# Minibinder mutations at the YunG interface

The target is YunG, a bacterial protein, and the sequence used here may be just one domain of it.

Target sequence: MDHVQRKQIYEALIKSWSIETSSKWTIENPAKGQCGVTALVVQDIYGGEIKKTKVRKAWHFYNFIDGQRFDFTEAQFNEKLNYMDIESNREEAFADTNEKQYSMLKKKITKELKLSFDS

Starting design, an 82-residue helical minibinder: NSEAAVRRARELRALGERLVRRYDPEEPGALRRLRASLIVFIVQMEDQLRDPELSEEARRAIREDRRAVRRMLAGNERLMAQ

The site on YunG has three parts: a helix carrying K7, Y10, E11, I14 and K15, a loop from W25 to P30, and a stretch from E74 to K80 that passes from helix into loop. The binder meets them mainly with helix 2 and the loop before it, while helix 1 reaches target E28.

All structures and effects described here are predictions from a model, with no experimental test behind them. Each mutant is made from, and compared with, the working design, meaning the best one so far. Mutations carry forward only where stated.

## Helix 2 and the preceding loop

R32A+D47R changes two positions in binder helix 2. R32 forms a salt bridge with target E74, while D47 has no steady partner. Predicted binding is much stronger, and this mutant becomes the working design. A32 only grazes target Y10 and A75, and R47 target K15 and E112. These light contacts do not explain the gain, and neither mutation can be credited alone.

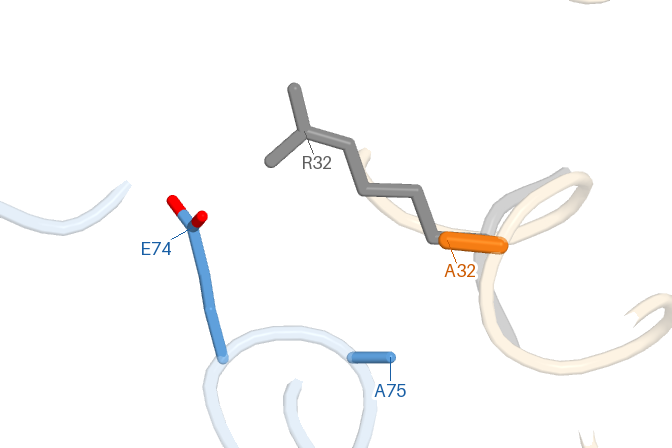
R32A beside target E74 and A75, with the old side chain in gray, the new one in orange and target residues in blue. Only one of the repeated predictions is pictured each time, with dashes for its possible hydrogen bonds; only those that persist from model to model count as bonds in the text.

E27V replaces a binder loop glutamate that rests against target N78. The mutation is predicted to destabilize the complex. Valine keeps the contact, and binder R33 even gains hydrogen bonds to target N78 and the Q76 backbone, so the cost may lie in losing the charge or polarity.

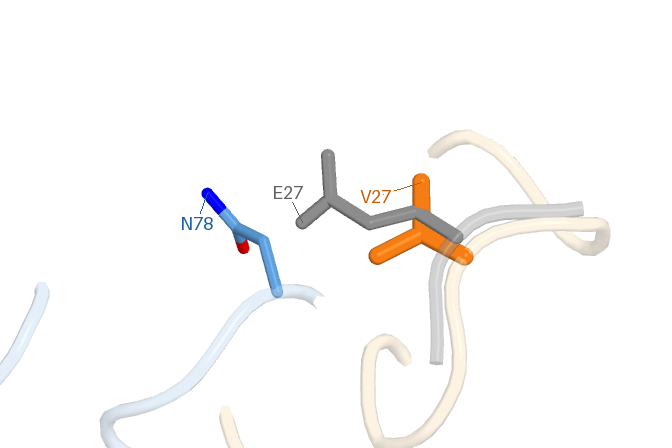
E27V next to target N78.

R33P alters a helix 2 arginine that lies against target N29 and A75 and hydrogen-bonds to the backbone of A75 and F77. Predicted affinity is far lower. The mutant cannot be placed reliably on the target. Proline cannot make those bonds and probably also distorts the helix.

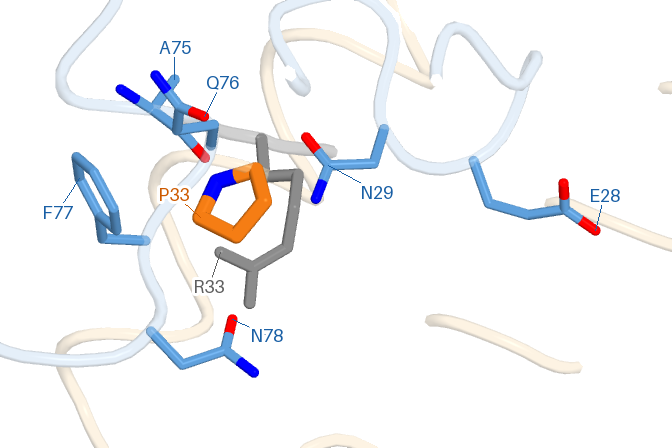
R33P among target N29, A75, F77 and their neighbors.

In R8V+E27Q, binder R8 of helix 1 starts out brushing target I27, and binder E27 rests on target N78. Predicted binding is weaker. V8 has no lasting contact, while Q27 still meets N78. As with E27V, losing the negative charge may matter, though this pair does not isolate it.

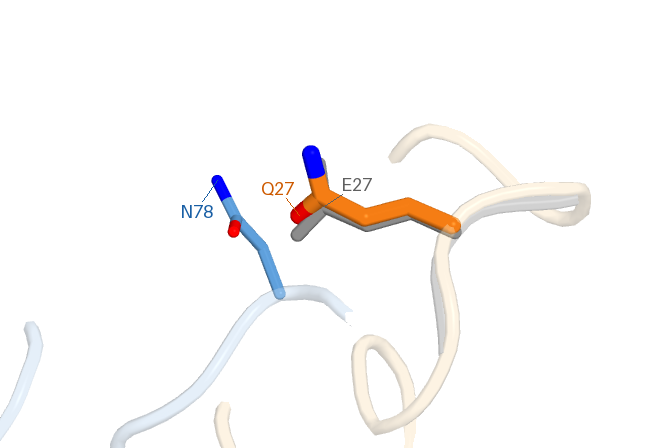
E27Q next to target N78.

G29N adds a side chain at a binder loop glycine that lightly touches target A75 and F77. It is predicted to stabilize the complex and joins the working design. The asparagine hydrogen-bonds to the backbone of target E74 and F77 and sits against E74 and A75, which likely anchors the loop. Binder R35 also comes close to the like-charged target K7.

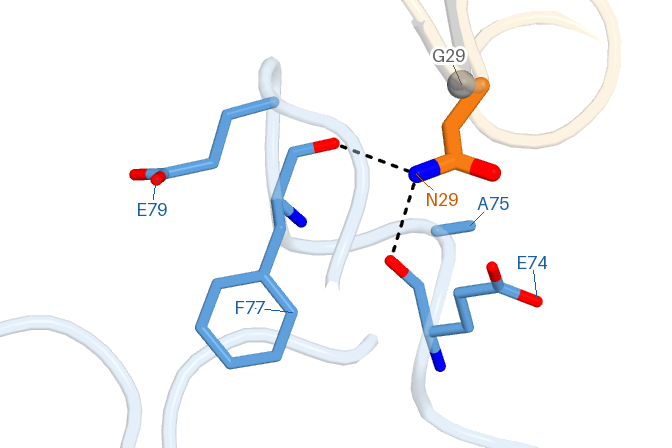
G29N with target E74, A75, F77 and E79.

## Around target I27, E28 and P30

V40A shortens a helix 2 valine that packs against target I27 and P30. Predicted affinity is lower. Alanine hardly reaches either residue, suggesting that this nonpolar patch needs more than a methyl group to cover it.

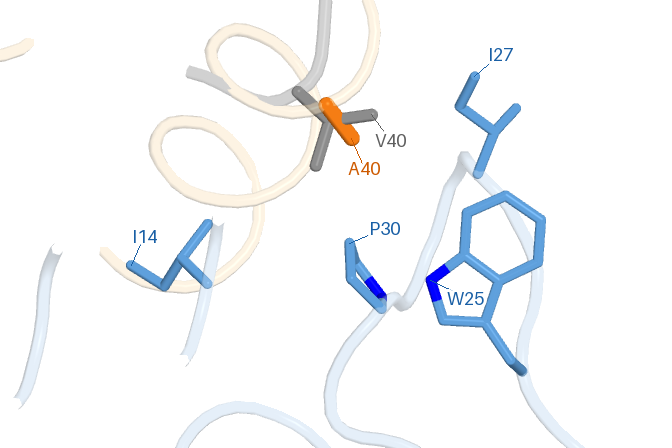
V40A facing target I14, W25, I27 and P30.

L15H+S37I changes binder L15, which leans on target E28, and binder S37, which hydrogen-bonds to the backbone of target I27 and E28. The pair is predicted to destabilize the complex. H15 adds a hydrogen bond to E28, while I37 touches E28 without the serine's bonds. Binder R33 and A36 lose contact with target N29 and P30, respectively, so the bulkier isoleucine may be pushing the target loop away.

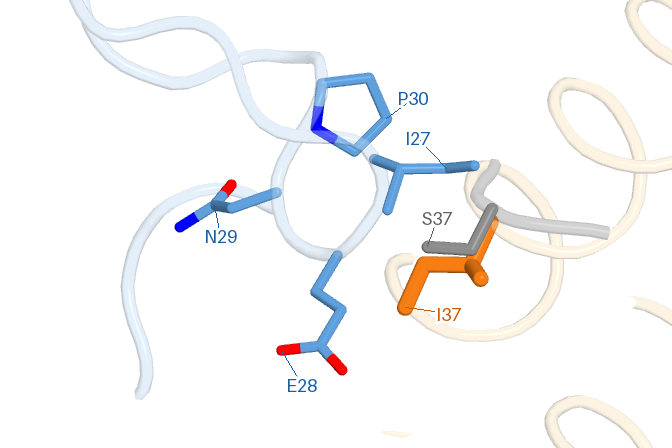
S37I against the target loop from I27 to P30.

R8V+A36E replaces binder R8, just in reach of target I27, and binder A36, which sits on target I14 and P30. Predicted binding is essentially unchanged. V8 loses its contact, while E36 keeps both partners and adds packing and a hydrogen bond with target Y10. Position 36 appears to have room, although the two effects could offset each other.

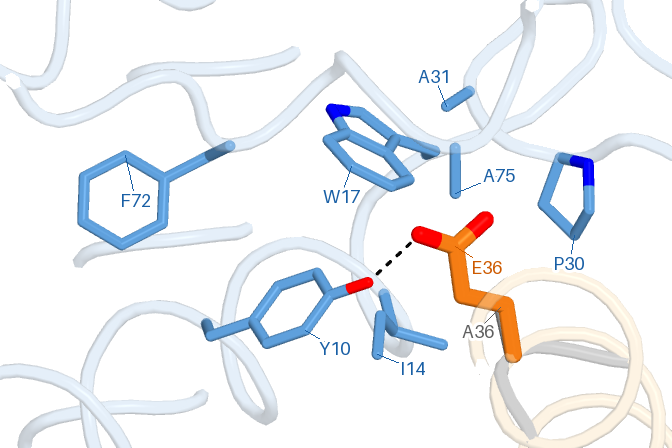
A36E with target Y10, I14, P30 and surrounding residues.

S37A removes the hydroxyl from the binder serine that bonds to the backbone of target I27 and E28. Predicted affinity stays about the same. Alanine simply rests against E28, which suggests that those hydrogen bonds are dispensable if the residue remains small.

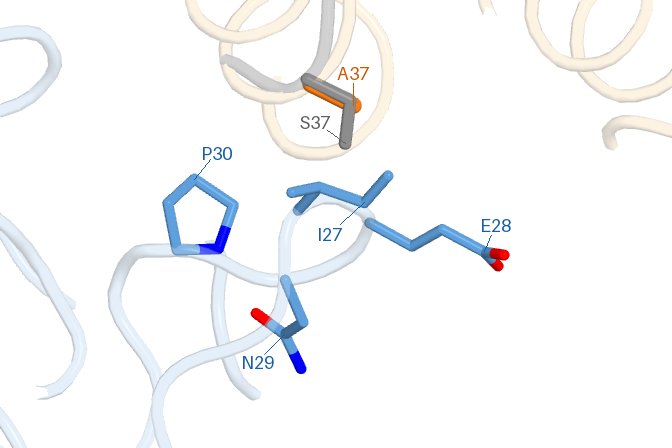
S37A beside target I27, E28, N29 and P30.

L15E+Q44F mutates binder L15, in contact with target E28, and binder Q44, which skims target W25 and I27. Predicted binding is weaker. E15 puts a negative charge near E28, and F44 finds no steady partner. Repulsion is a plausible cause, though not isolated. A new salt bridge from binder R47 to target E112 and contact between binder V40 and target W25 do not compensate.

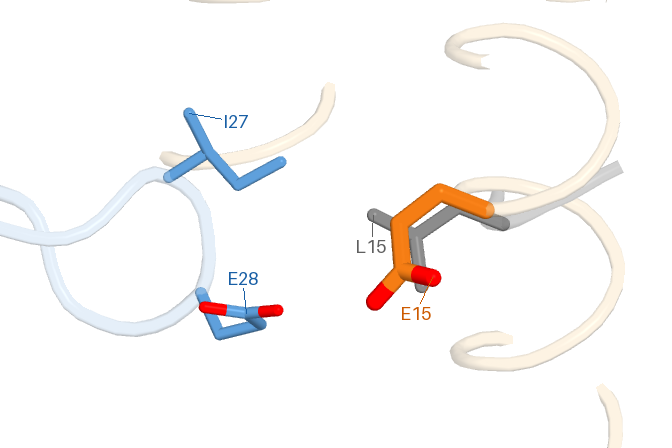
L15E near target I27 and E28.

R8Y+S37N exchanges binder R8, at the edge of target I27, and binder S37, bonded to the target I27 and E28 backbone. The pair is predicted to destabilize the complex greatly. Y8 remains marginal, and N37 contacts E28 and keeps only that backbone bond. Binder R33 and A36 again part from target N29 and P30, pointing to crowding at position 37.

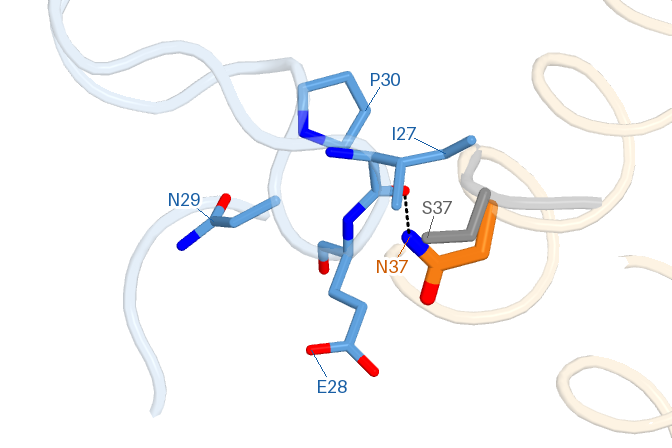
S37N with the target loop from I27 to P30.

## Contacts with the target's loops and helices

R33F+V43A changes two helix 2 residues. R33 touches target N29 and bonds to the A75 and F77 backbone, and V43 lies on target K15. Predicted affinity is much lower. F33 contacts target N29 and A75 through N78 but makes no hydrogen bonds, and A43 scarcely reaches K15. Binder E27 and N29 also lose their packing with target N78 and A75, respectively. Together with R33P, this suggests that the arginine's bonds matter, though V43A may share the cost.

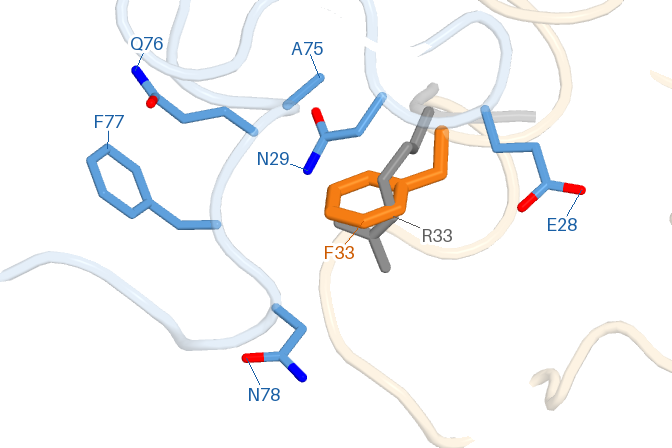
R33F among target E28, N29 and A75 through N78.

L19V trims a helix 1 leucine that rests on target E28. Predicted binding is weaker. Valine still touches E28, and binder V40 gains target W25, so the contacts do not explain the result. Valine's lower helix propensity is one possibility.

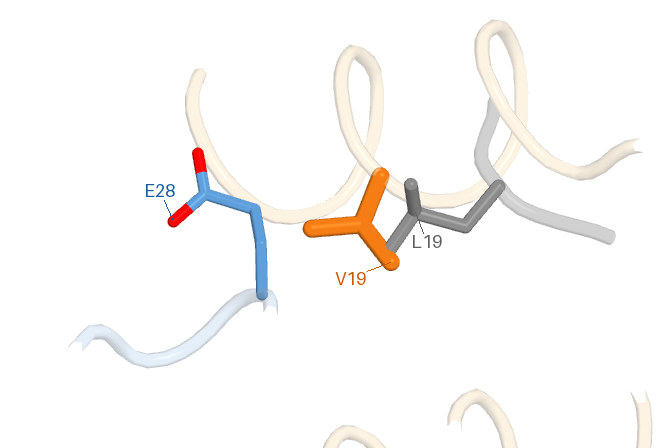
L19V next to target E28.

P28W+I39M replaces binder P28, which lies along target N78, E79 and K80, and binder I39, which covers target I14 and K15. The mutant is predicted to destabilize the complex. W28 keeps its partners and adds a backbone-to-backbone hydrogen bond with N78, while M39 shifts to Y10, E11 and I14. Binder R35 moves away from target K7 but loses its salt bridge to E11, and binder A36 loses target I14. Helix 2 may be seated less well, through either mutation.

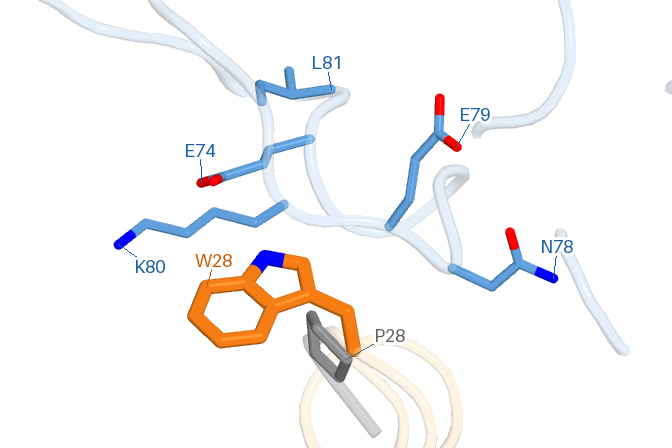
P28W with target N78, E79, K80 and nearby residues.

## The surfaces facing target I27, E28 and N78

F41M swaps out the helix 2 ring that packs against target I27. Predicted affinity is little changed. Methionine keeps that contact, while binder V40 gains target W25 and binder R47 bonds to the target K15 backbone. A sizeable nonpolar side chain seems sufficient, aromatic or not.

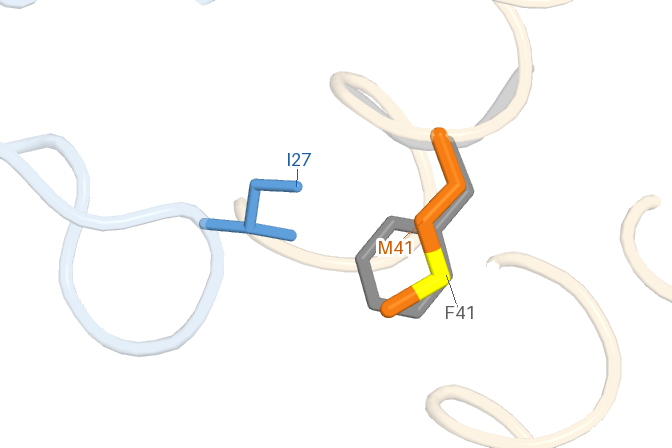
F41M against target I27.

S37N, now on its own, replaces the binder serine bonded to the backbone of target I27 and E28. Predicted binding is far weaker. Asparagine retains both bonds, yet binder R33 and A36 lose target N29 and P30. This mutation is enough to account for the R8Y+S37N result, probably because the larger side chain holds its neighbors off the target.

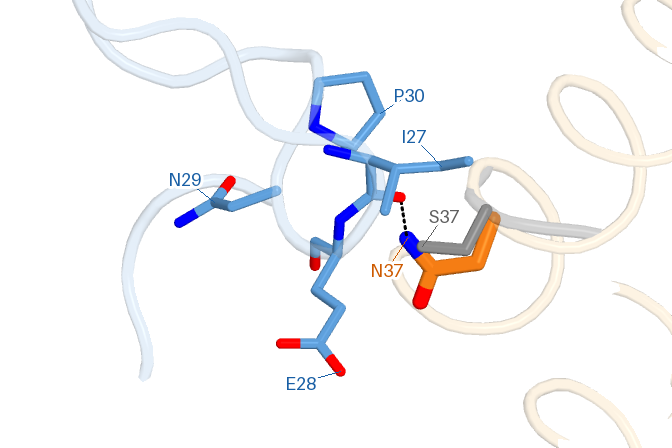
S37N alone, beside target I27, E28, N29 and P30.

R8L removes the charge from the helix 1 residue that brushes target I27. The predicted stability of the complex is about the same. Leucine makes no steady contact, so position 8 seems to contribute little. That makes E27Q the likelier source of the loss in R8V+E27Q.

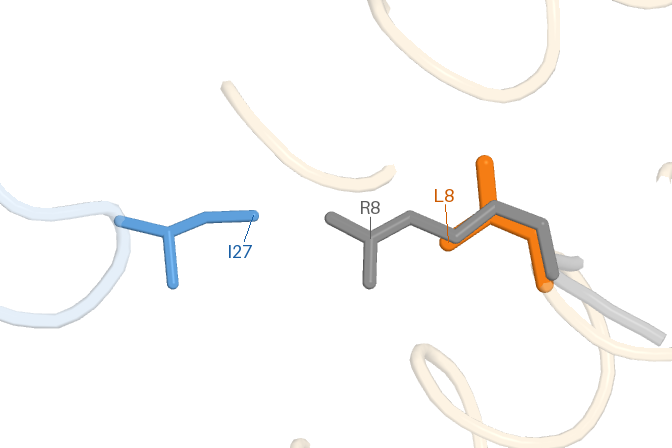
R8L near target I27.

E27D shortens the binder loop acid that rests on target N78. Predicted binding holds roughly level. Aspartate keeps the contact, and binder N29 gains a hydrogen bond to the target E79 backbone. Since valine and glutamine also reach N78, negative charge is probably what this position supplies.

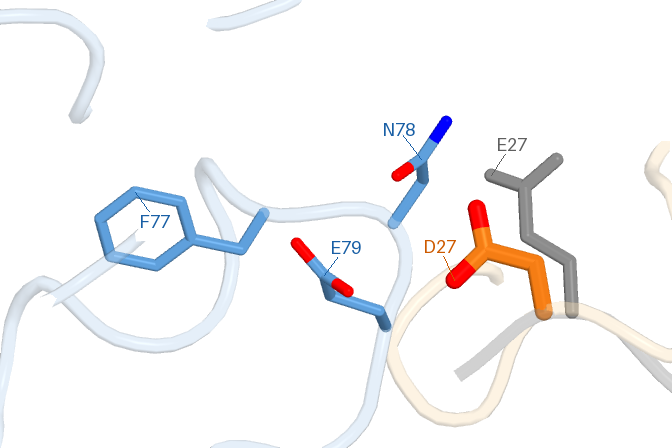
E27D with target F77, N78 and E79.

## The interface as a whole

The best design overall is G29N+R32A+D47R. Its predicted binding is much stronger than that of the starting design, and its interface is modelled with confidence.

Final sequence: NSEAAVRRARELRALGERLVRRYDPEEPNALARLRASLIVFIVQMERQLRDPELSEEARRAIREDRRAVRRMLAGNERLMAQ

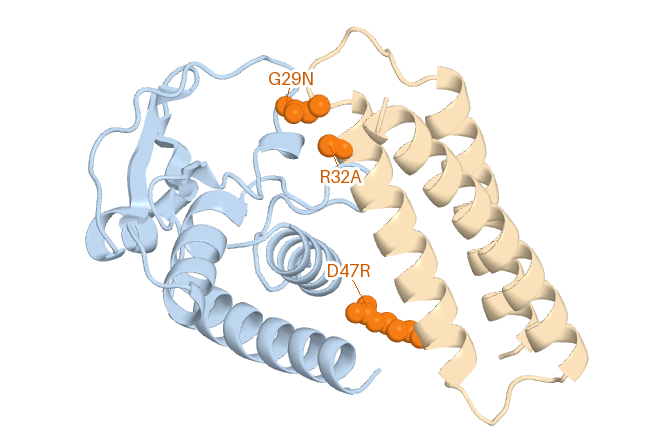
The final complex, with the target in pale blue, the binder in pale orange and the side chains that differ from the start as orange spheres.

Against the target's E74 to K80 stretch, the predictions favor side chains that hydrogen-bond to backbone, namely binder N29 and R33, with an acidic residue at binder position 27. They also favor A32 and R47, which are assessed only as a pair.

Against the target's W25 to P30 loop, they favor a small serine or alanine at binder position 37, valine over alanine at 40, phenylalanine or methionine at 41, and leucine at 19. Keeping binder L15, P28, I39 and V43 is also consistent with the predictions, as is keeping the salt bridge from binder R35 to target E11, but that evidence comes only from double mutants.

The predictions disfavor larger residues at binder position 37, proline at 33 and loss of the charge at 27, and probably also an aromatic ring at 33 or an acid facing target E28. In these models, an added hydrogen bond is no guarantee of stronger binding, especially when neighboring contacts are lost.